User: The target is the bacterial mRNA interferase YoeB: MVVEISRKFTKQYDKAPLVIRLSFQNRLRIFKEAPYAPILQNHWLKGEWLGHRSINITGDWRAIYFHIDEQRVVFRAIGTHSQLYNK
The starting antibody Fv is: VH: EVQLVESGAEVKKPGSSVKVSCKASGYTSTNYLDHWVRQAPGQGLEWMGGIFNIYGTPYYAQKFQGRVTITADESTSTAYMELSSLRSEDTAVYYCARITEEIGSAIDVWGQGTTVTVSS VL: QSALTQPASVSGSLGQSVTISCTGTSSDVGGNNDRSWYQQHPGKAPNLMIYENKRASGVSNRFSGSKSGNTASLTISGLQAEDEADYYCSSMGPAARIVFGGGTKLTVL

In silico complex, binder last:
């Protein structure tokens, strides 16, 4: 699994609390080895995030990604549930 | 409601190509992902390929890799599937299929199907 | 090369319930929560019945979906004649592939 990070993700990530950034790094390590591990709650999104998937970080924080191909993914956004799916 | 209307039935010789069109009409959402599924006579559903993200990246089943091309023309709301180097076992009904933003995780709109017959 | 395994056929009498199983062969296909079910009558396109264990719009509450481990199940209660059809399970794997099971022919006795 090759992981790429978008500019949008980087901007959001840099604004996130340190505990969230560290938690994401741990979740990303799990994702690379076992992308469907139960702790990730990896699932398809709908609406404006059609074609994207979500993984849980901690609390209500989520990371959103999509596949470029079978082995390459791009993390597109990170935020709380409200920040990602609101208005 | 969204309707997917496919092009008419085709009879093709082995070694040739077929290009099936699928035009969306009616009320549509702004985001959708188009896929192609075929069904040989008396057989099950077989996914051929589709668009798996809103950036238009096509994905193809390995069985069809190199023979199938999936494209879309957004200005006319039309998707296309082209299958080359046709063989008799490619005789099937070809469905265009759409994942809409209302569902997100399954095909919820199907075309009526296009029968392609490959015979010499 | 993940696959979804369904029984080739099931049968039930009017008014009874039947369950159709769908088992994945790997965690990539079988462990996902993105399993769906389609009904297909002869000569017609498939129709979405269940996705993520939810009924699609307009689908009778006689149809329900569930999942345990790598196995998803479609349950049809109160069987009616119009339920006689082919039923396909499907998985939308995270690697941008859609997989269909082999299909199950439901006969209503």
């Amino acid at each position: 699994m090759v992981v790429e990070i978008s500019r949008k993700f980087t901007k959001q990530y840099d604004k996130a609390p340190l505990v969230i950034r560290l938690s994401f790094q741990n979740r990303l390590r799990i994702f690379k080895e076992a992308p469907y591990a139960p702790i990730l709650q990896n699932h398809w999104l709908k609406g404006e995030w059609l074609g994207h998937r979500s993984i849980n970080i901690t609390g209500d924080w989520r990371a959103i990604y999509f596949h470029i191909d079978e082995q390459r993914v791009v993390f597109r956004a990170i935020g709380t549930h409200s920040q990602l799916y609101n208005k | 409601e969204v309707q997917l209307v496919e092009s008419g039935a085709e009879v093709k010789k082995p070694g040739s190509s077929v290009k099936v069109s699928c035009k969306a009409s009616g009320y549509t959402s702004t985001n959708y992902l188009d896929h192609w599924v075929r069904q040989a006579p008396g057989q099950g559903l077989e996914w051929m390929g589709g668009i798996f993200n809103i950036y238009g990246t096509p994905y193809y089943a390995q069985k069809f890799q190199g023979r199938v091309t999936i494209t879309a023309d957004e200005s006319t709301s039309t998707a296309y599937m082209e299958l080359s180097s046709l063989r008799s076992e490619d005789t099937a009904v070809y469905y265009c299929a759409r994942i809409t933003e209302e569902i997100g995780s399954a095909i919820d709109v199907w075309g009526q199907g296009t029968t392609v017959t490959v015979s010499s | 090369q993940s696959a979804l395994t369904q029984p080739a056929s099931v049968s039930g009498s009017l008014g009874q319930s039947v369950t159709i199983s769908c088992t994945g062969t790997s965690s990539d296909v079988g462990g996902n929560n993105d399993r769906s079910w389609y009904q297909q009558h002869p000569g017609k396109a498939p129709n979405l019945m269940i996705y993520e264990n939810k009924r699609a719009s307009g689908v009778s509450n006689r149809f329900s979906g569930s999942k345990s481990g790598n196995t998803a199940s479609l349950t049809i209660s109160g069987l009616q004649a119009e339920d006689e059809a082919d039923y396909y399970c499907s998985s939308m794997g995270p690697a941008a592939r859609i997989v269909f099971g082999g299909g199950t022919k439901l006969t209503v006795l």
Where do they meet?

Reply: The site spans YoeB's Trp44 to Gly51 loop, strand residues including His52, Arg53, Phe66 and His67, and nearby Tyr36 and Glu70. Numbering is sequential along each chain; antibody residues carry VH or VL, and all others are YoeB's. Every structure and binding effect here is predicted rather than measured.

User: Does VH Gly104Val do anything to binding at all?

Reply: Yes, it is predicted to weaken it greatly. This CDR-H3 glycine grazes Trp44, Leu45, Lys46 and Leu50, and the mutant cannot be placed reliably on YoeB. A branched side chain may not fit, or the loop may need glycine's flexibility.

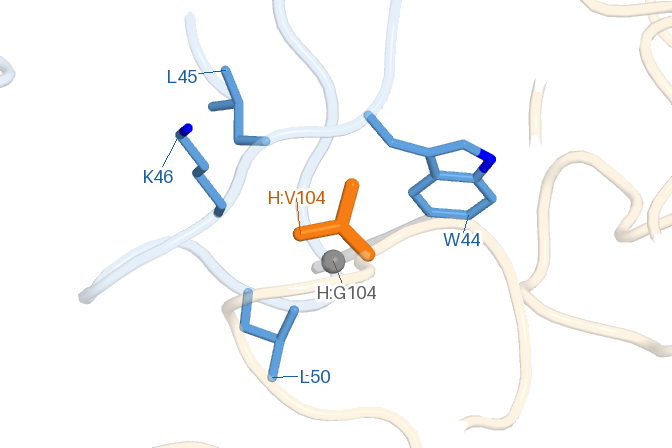
VH Gly104Val is shown near Trp44, Leu45, Lys46 and Leu50, with the old residue gray, the new orange and YoeB's blue. These views use one predicted model apiece and draw its polar contacts as dashes; some don't hold up in repeat predictions, and the text doesn't count them.

User: Is VH Phe52Tyr/Gly104Lys expected to be affinity-enhancing or affinity-reducing?

Reply: Expected to be strongly reducing. VH Phe52 in CDR-H2 only brushes Gly51 beforehand, and again no dependable complex emerges. Replacing the glycine is the likely problem, though the tyrosine's share is unknown.

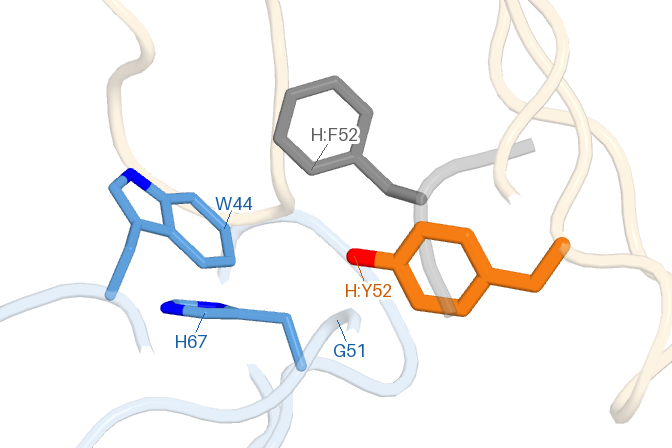
VH Phe52Tyr is overlaid on the earlier pose beside Trp44, Gly51 and His67.

User: Is the effect of VH Phe52Met on affinity positive, negative, or null?

Reply: Positive, as predicted, and this becomes the current lead. Methionine settles against His67 and Asp69, perhaps because a flexible chain reaches where a rigid ring cannot. The gain comes despite losing VL Asp34's salt bridge to Arg53.

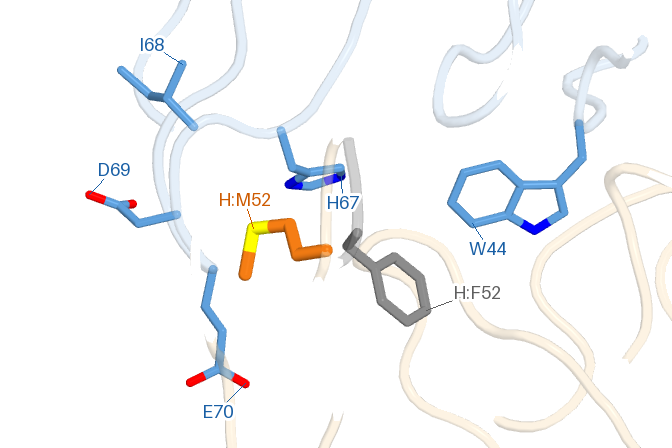
VH Phe52Met appears with Trp44 and His67 through Glu70.

User: Does VL Gly30Ile/Ala95Lys render the antibody less effective at binding?

Reply: Yes, far less in the prediction. VL Ile30 in CDR-L1 skims Tyr36, as glycine does. VL Lys95 in CDR-L3 keeps alanine's His67 contact and adds a salt bridge and hydrogen bond to Glu70. However, VH Met52 leaves His67 and Asp69, and VH Asn53 leaves Phe66. A new charge pair does not guarantee a better interface.

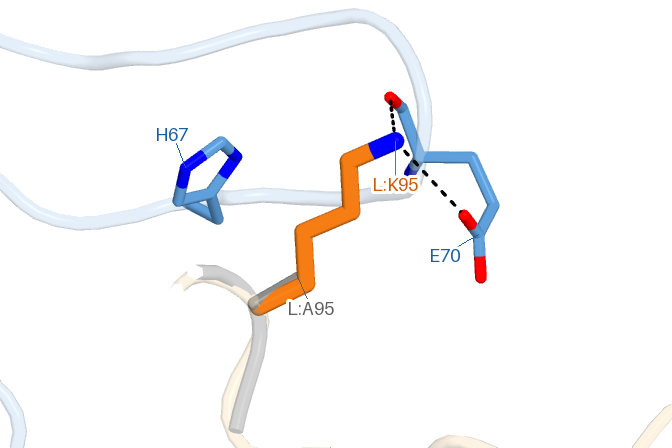
VL Ala95Lys is drawn beside His67 and Glu70.

User: Does VL Gly30Glu/Asp34Tyr/Ala96Val change binding at all?

Reply: Yes, it weakens predicted binding. VL Glu30 rests against Tyr36, and VL Val96 keeps alanine's contact with Trp44, but VL Tyr34 loses aspartate's light touch on that tryptophan. These changes alone do not identify a culprit.

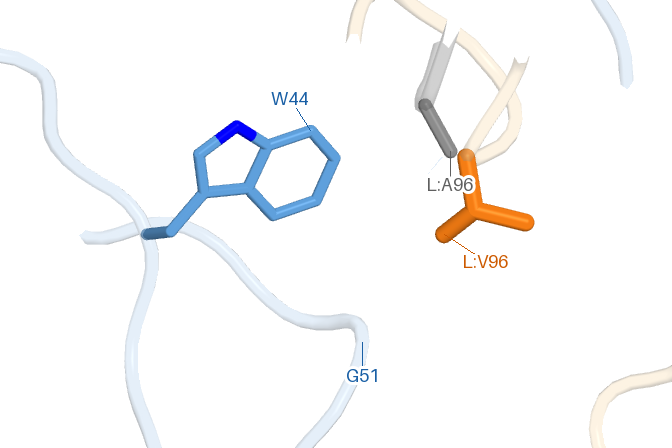
VL Ala96Val is shown with Trp44 and Gly51.

User: Should VL Asp34Tyr alone enhance or reduce affinity?

Reply: It is expected to reduce it sharply. The tyrosine finds no stable partner, while VH Met52 loses His67 and Asp69 and VH Asn53 loses Phe66. A bulky ring seems ill suited to this CDR-L1 position, which may explain the preceding mutant too.

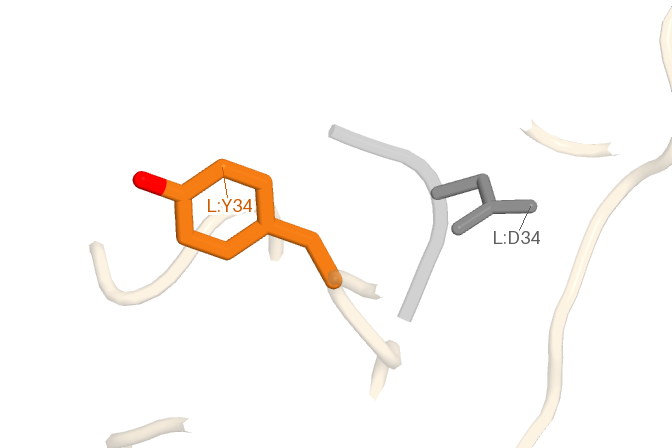
VL Asp34Tyr is shown with the earlier antibody overlaid on the new pose and no YoeB residue close enough to draw.

User: Is the effect of VH Tyr32Arg/Ser105Leu positive, negative, or null?

Reply: Strongly negative for computed affinity. VH position 32 in CDR-H1 still grazes Leu50, and VH position 105 in CDR-H3 still meets Trp44. But VL Met92 loses its backbone hydrogen bond to Trp44, and VH Met52 loses Asp69. Leucine may crowd the tryptophan, although arginine could also contribute.

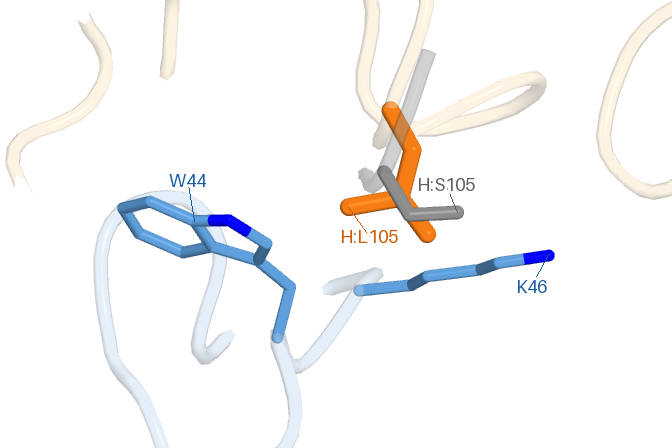
VH Ser105Leu appears beside Trp44 and Lys46.

User: Does VH Glu101Leu/Gly104Ile with VL Pro94Asn make binding less effective?

Reply: Yes, it is predicted to be much less effective. In the current lead, VH Glu101 pairs backbone to backbone with Gly47, and VL Pro94 contacts Tyr36 and His67. The mutant has no trustworthy placement to compare, as with both earlier replacements of VH Gly104.

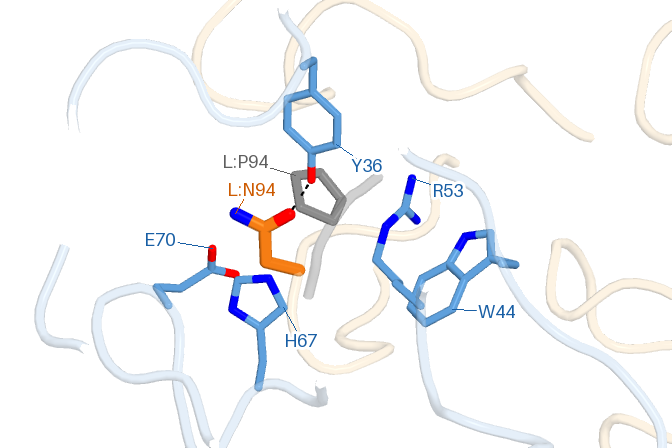
VL Pro94Asn is drawn among Tyr36, Trp44, Arg53, His67 and Glu70.

User: Does VH Ser105Gly with VL Asn32Thr/Pro94Leu do anything to binding?

Reply: Yes, modelled binding is far weaker. VH Gly105 hardly reaches Trp44, and VL Thr32 loses asparagine's backbone hydrogen bond with Asn42. VL Leu94 lies against Pro35, Tyr36 and His67, its backbone hydrogen bond moving from His67 to Tyr36. The added packing apparently fails to offset the losses.

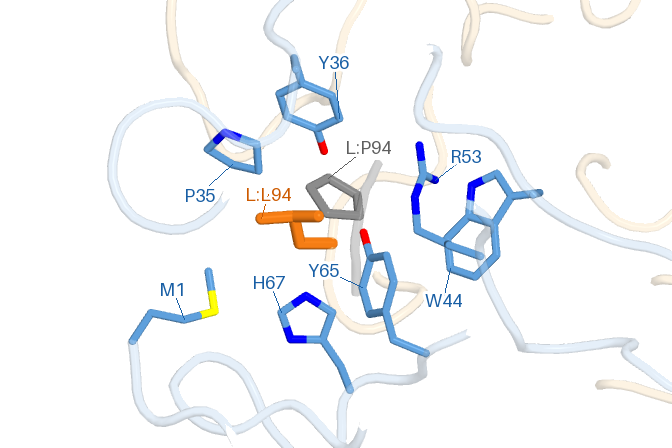
VL Pro94Leu is shown with surrounding residues including Pro35, Tyr36 and His67.

User: Is VH Ser105Thr with VL Asn33Asp/Ala96Val expected to enhance or reduce affinity?

Reply: Expected to enhance it, so all three join the current lead. VL Asp33 trades asparagine's contacts with His43 and Trp44 for a salt bridge to Arg53. VH Thr105 and VL Val96 stay against Trp44, where modest extra bulk may fit well. VH Asn31 gains hydrogen bonds to the Gly47 and Glu48 backbones. No single mutation can take the credit.

VH Met52 and VH Asn53 lose the same contacts as in several poorer mutants, so those losses alone cannot explain the earlier setbacks.

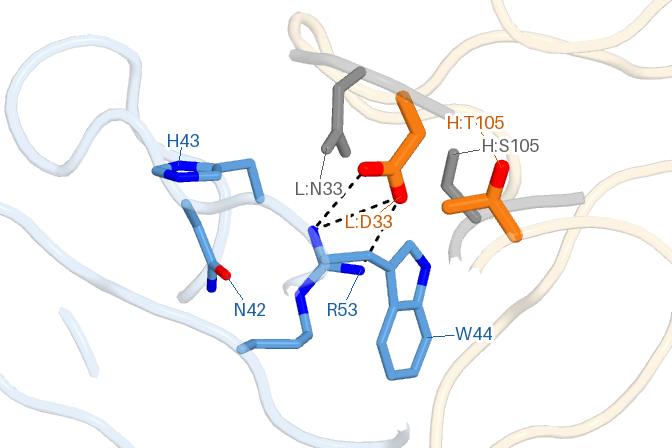
VL Asn33Asp and VH Ser105Thr appear with Asn42, His43, Trp44 and Arg53.

User: Is the effect of VH Thr57Ile with VL Gly30Glu positive, negative, or null?

Reply: Positive for predicted affinity, and both enter the current lead. In CDR-H2, VH Thr57 only skims Ile68, whereas isoleucine rests on Phe66. VL Glu30 turns a glancing contact with Tyr36 into packing, and VH Met52 gains His52. Covering the two aromatic rings plausibly helps, though the contributions are not separated.

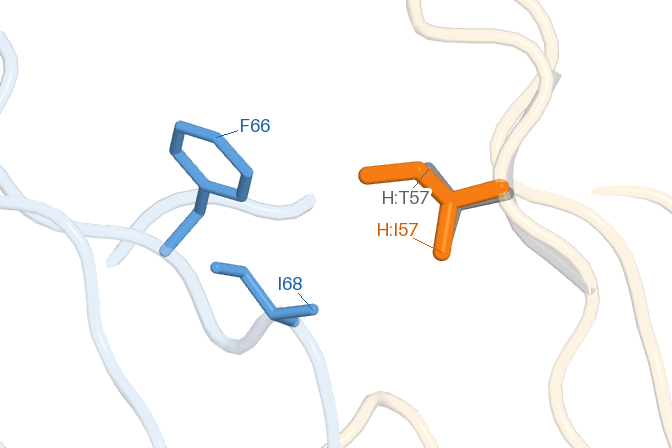
VH Thr57Ile is drawn beside Phe66 and Ile68.

User: Does VH Ile103Gln/Thr105Met with VL Glu30Ile leave the antibody less effective?

Reply: Yes, its predicted binding is much poorer. VH Met105 and VL Ile30 keep the Trp44 and Tyr36 contacts respectively, while VH Gln103 loses a faint touch on Lys46. The hydrogen bonds from VH Glu101 to Gly47 and VH Asn31 to Glu48 disappear, as does VL Asp33's salt bridge. Like leucine, methionine may be too large at VH position 105.

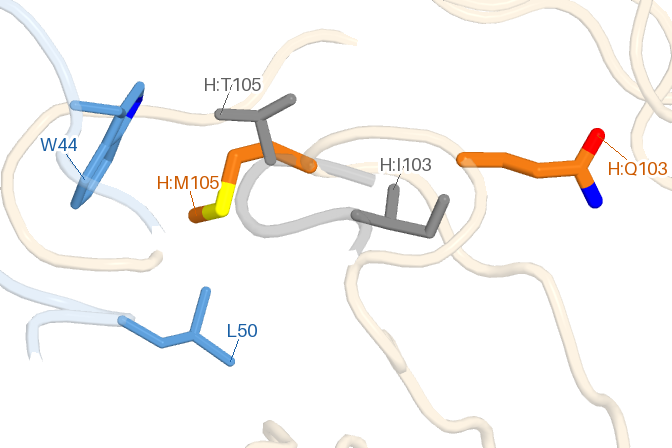
VH Thr105Met and VH Ile103Gln are shown with Trp44 and Leu50.

User: Does VH Met52Leu with VL Gly31Leu affect binding at all?

Reply: Not really; it is predicted to be neutral, and the current lead stays. VH Leu52 keeps Gly51 but gives up His52 and Phe66, while VL Leu31 reaches Tyr36 from a position with no stable contact before. The changes may offset each other.

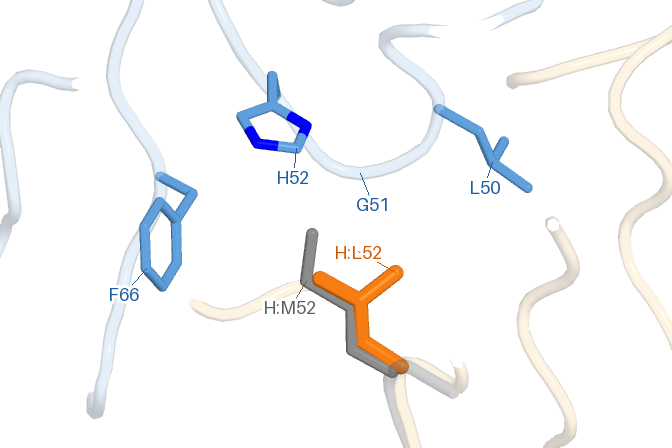
VH Met52Leu appears beside Leu50, Gly51, His52 and Phe66.

User: Is the reversion VL Asp33Asn expected to be enhancing or reducing?

Reply: Expected to be neither, so aspartate stays. In this setting both residues hydrogen-bond to Trp44, but asparagine lacks the Arg53 salt bridge. That bridge seems dispensable, suggesting the earlier gain owes more to VH Thr105, VL Val96 or both.

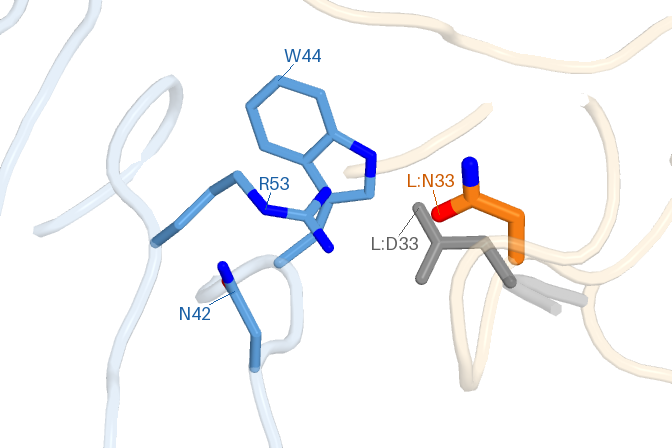
VL Asp33Asn is drawn with Asn42, Trp44 and Arg53.

User: Is the effect of VH Ile57Thr/Pro58Thr/Ile103Thr positive, negative, or null?

Reply: About null in the prediction, leaving the current lead unchanged. VH Thr57 meets Ile68 instead of Phe66, VH position 58 still has no firm contact, and VH position 103 still grazes Lys46. VH Ile57 therefore looks replaceable, at least in this combination.

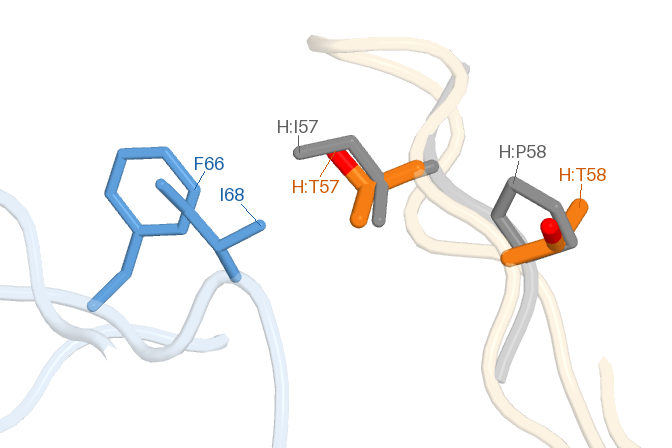
VH Ile57Thr/Pro58Thr is shown near Phe66 and Ile68.

User: Does VH Met52Asn with VL Pro94Arg render binding less effective?

Reply: Yes, far less, as modelled. VH Asn52 only brushes Gly51, giving up methionine's packing on His52 and Phe66. VL Arg94 lies against Tyr36 rather than His67, with backbone hydrogen bonds to both. Meanwhile, VH Asn31 loses its bonds to Gly47 and Glu48, and VH Tyr55 its bond to Arg76. Losing either a nonpolar side chain or proline's rigidity could be responsible.

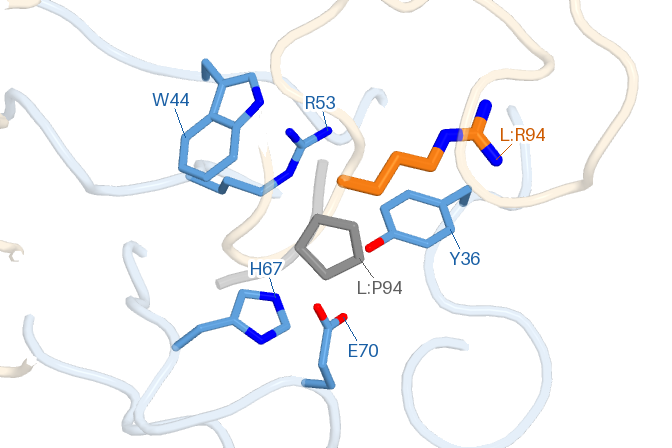
VL Pro94Arg appears among Tyr36, Trp44, Arg53, His67 and Glu70.

User: Which design comes out best overall?

Reply: The current lead, carrying VH Phe52Met/Thr57Ile/Ser105Thr and VL Gly30Glu/Asn33Asp/Ala96Val. It is predicted to bind far better than the start, with a confidently modelled interface.

Its sequence is: VH: EVQLVESGAEVKKPGSSVKVSCKASGYTSTNYLDHWVRQAPGQGLEWMGGIMNIYGIPYYAQKFQGRVTITADESTSTAYMELSSLRSEDTAVYYCARITEEIGTAIDVWGQGTTVTVSS VL: QSALTQPASVSGSLGQSVTISCTGTSSDVEGNDDRSWYQQHPGKAPNLMIYENKRASGVSNRFSGSKSGNTASLTISGLQAEDEADYYCSSMGPAVRIVFGGGTKLTVL

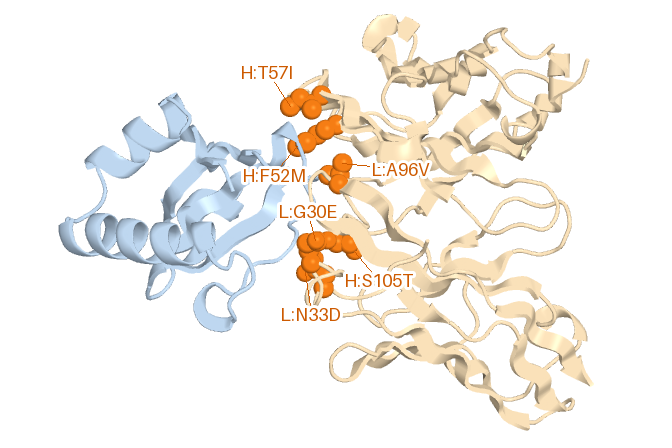
The whole complex shows YoeB in pale blue, the antibody in pale orange and the side chains changed from the start as orange spheres.

User: What does YoeB want from a binder?

Reply: The predictions favor compact side chains around Trp44, namely VH Thr105 and VL Val96, alongside packing and a backbone hydrogen bond from VL Met92. The adjoining loop is held by hydrogen bonds from VH Asn31 and the VH Glu101 backbone, with glycine kept at VH position 104.

Near His52 and Phe66, they favor a flexible nonpolar residue at VH position 52: methionine is the only mutation shown to help on its own, and leucine is tolerated in one pairing. VH Tyr55 adds ring packing and hydrogen bonds to His52 and Arg76. VL Glu30 covers Tyr36, and VL Arg97 pairs with Glu70, while VH Ile57 and the Arg53 salt bridge look optional.

They disfavor replacing VH Gly104 or putting tyrosine at VL position 34. With less certainty, since the evidence comes from combined mutations, they also disfavor replacing VL Pro94, lysine at VL position 95, and either glycine or a long side chain at VH position 105.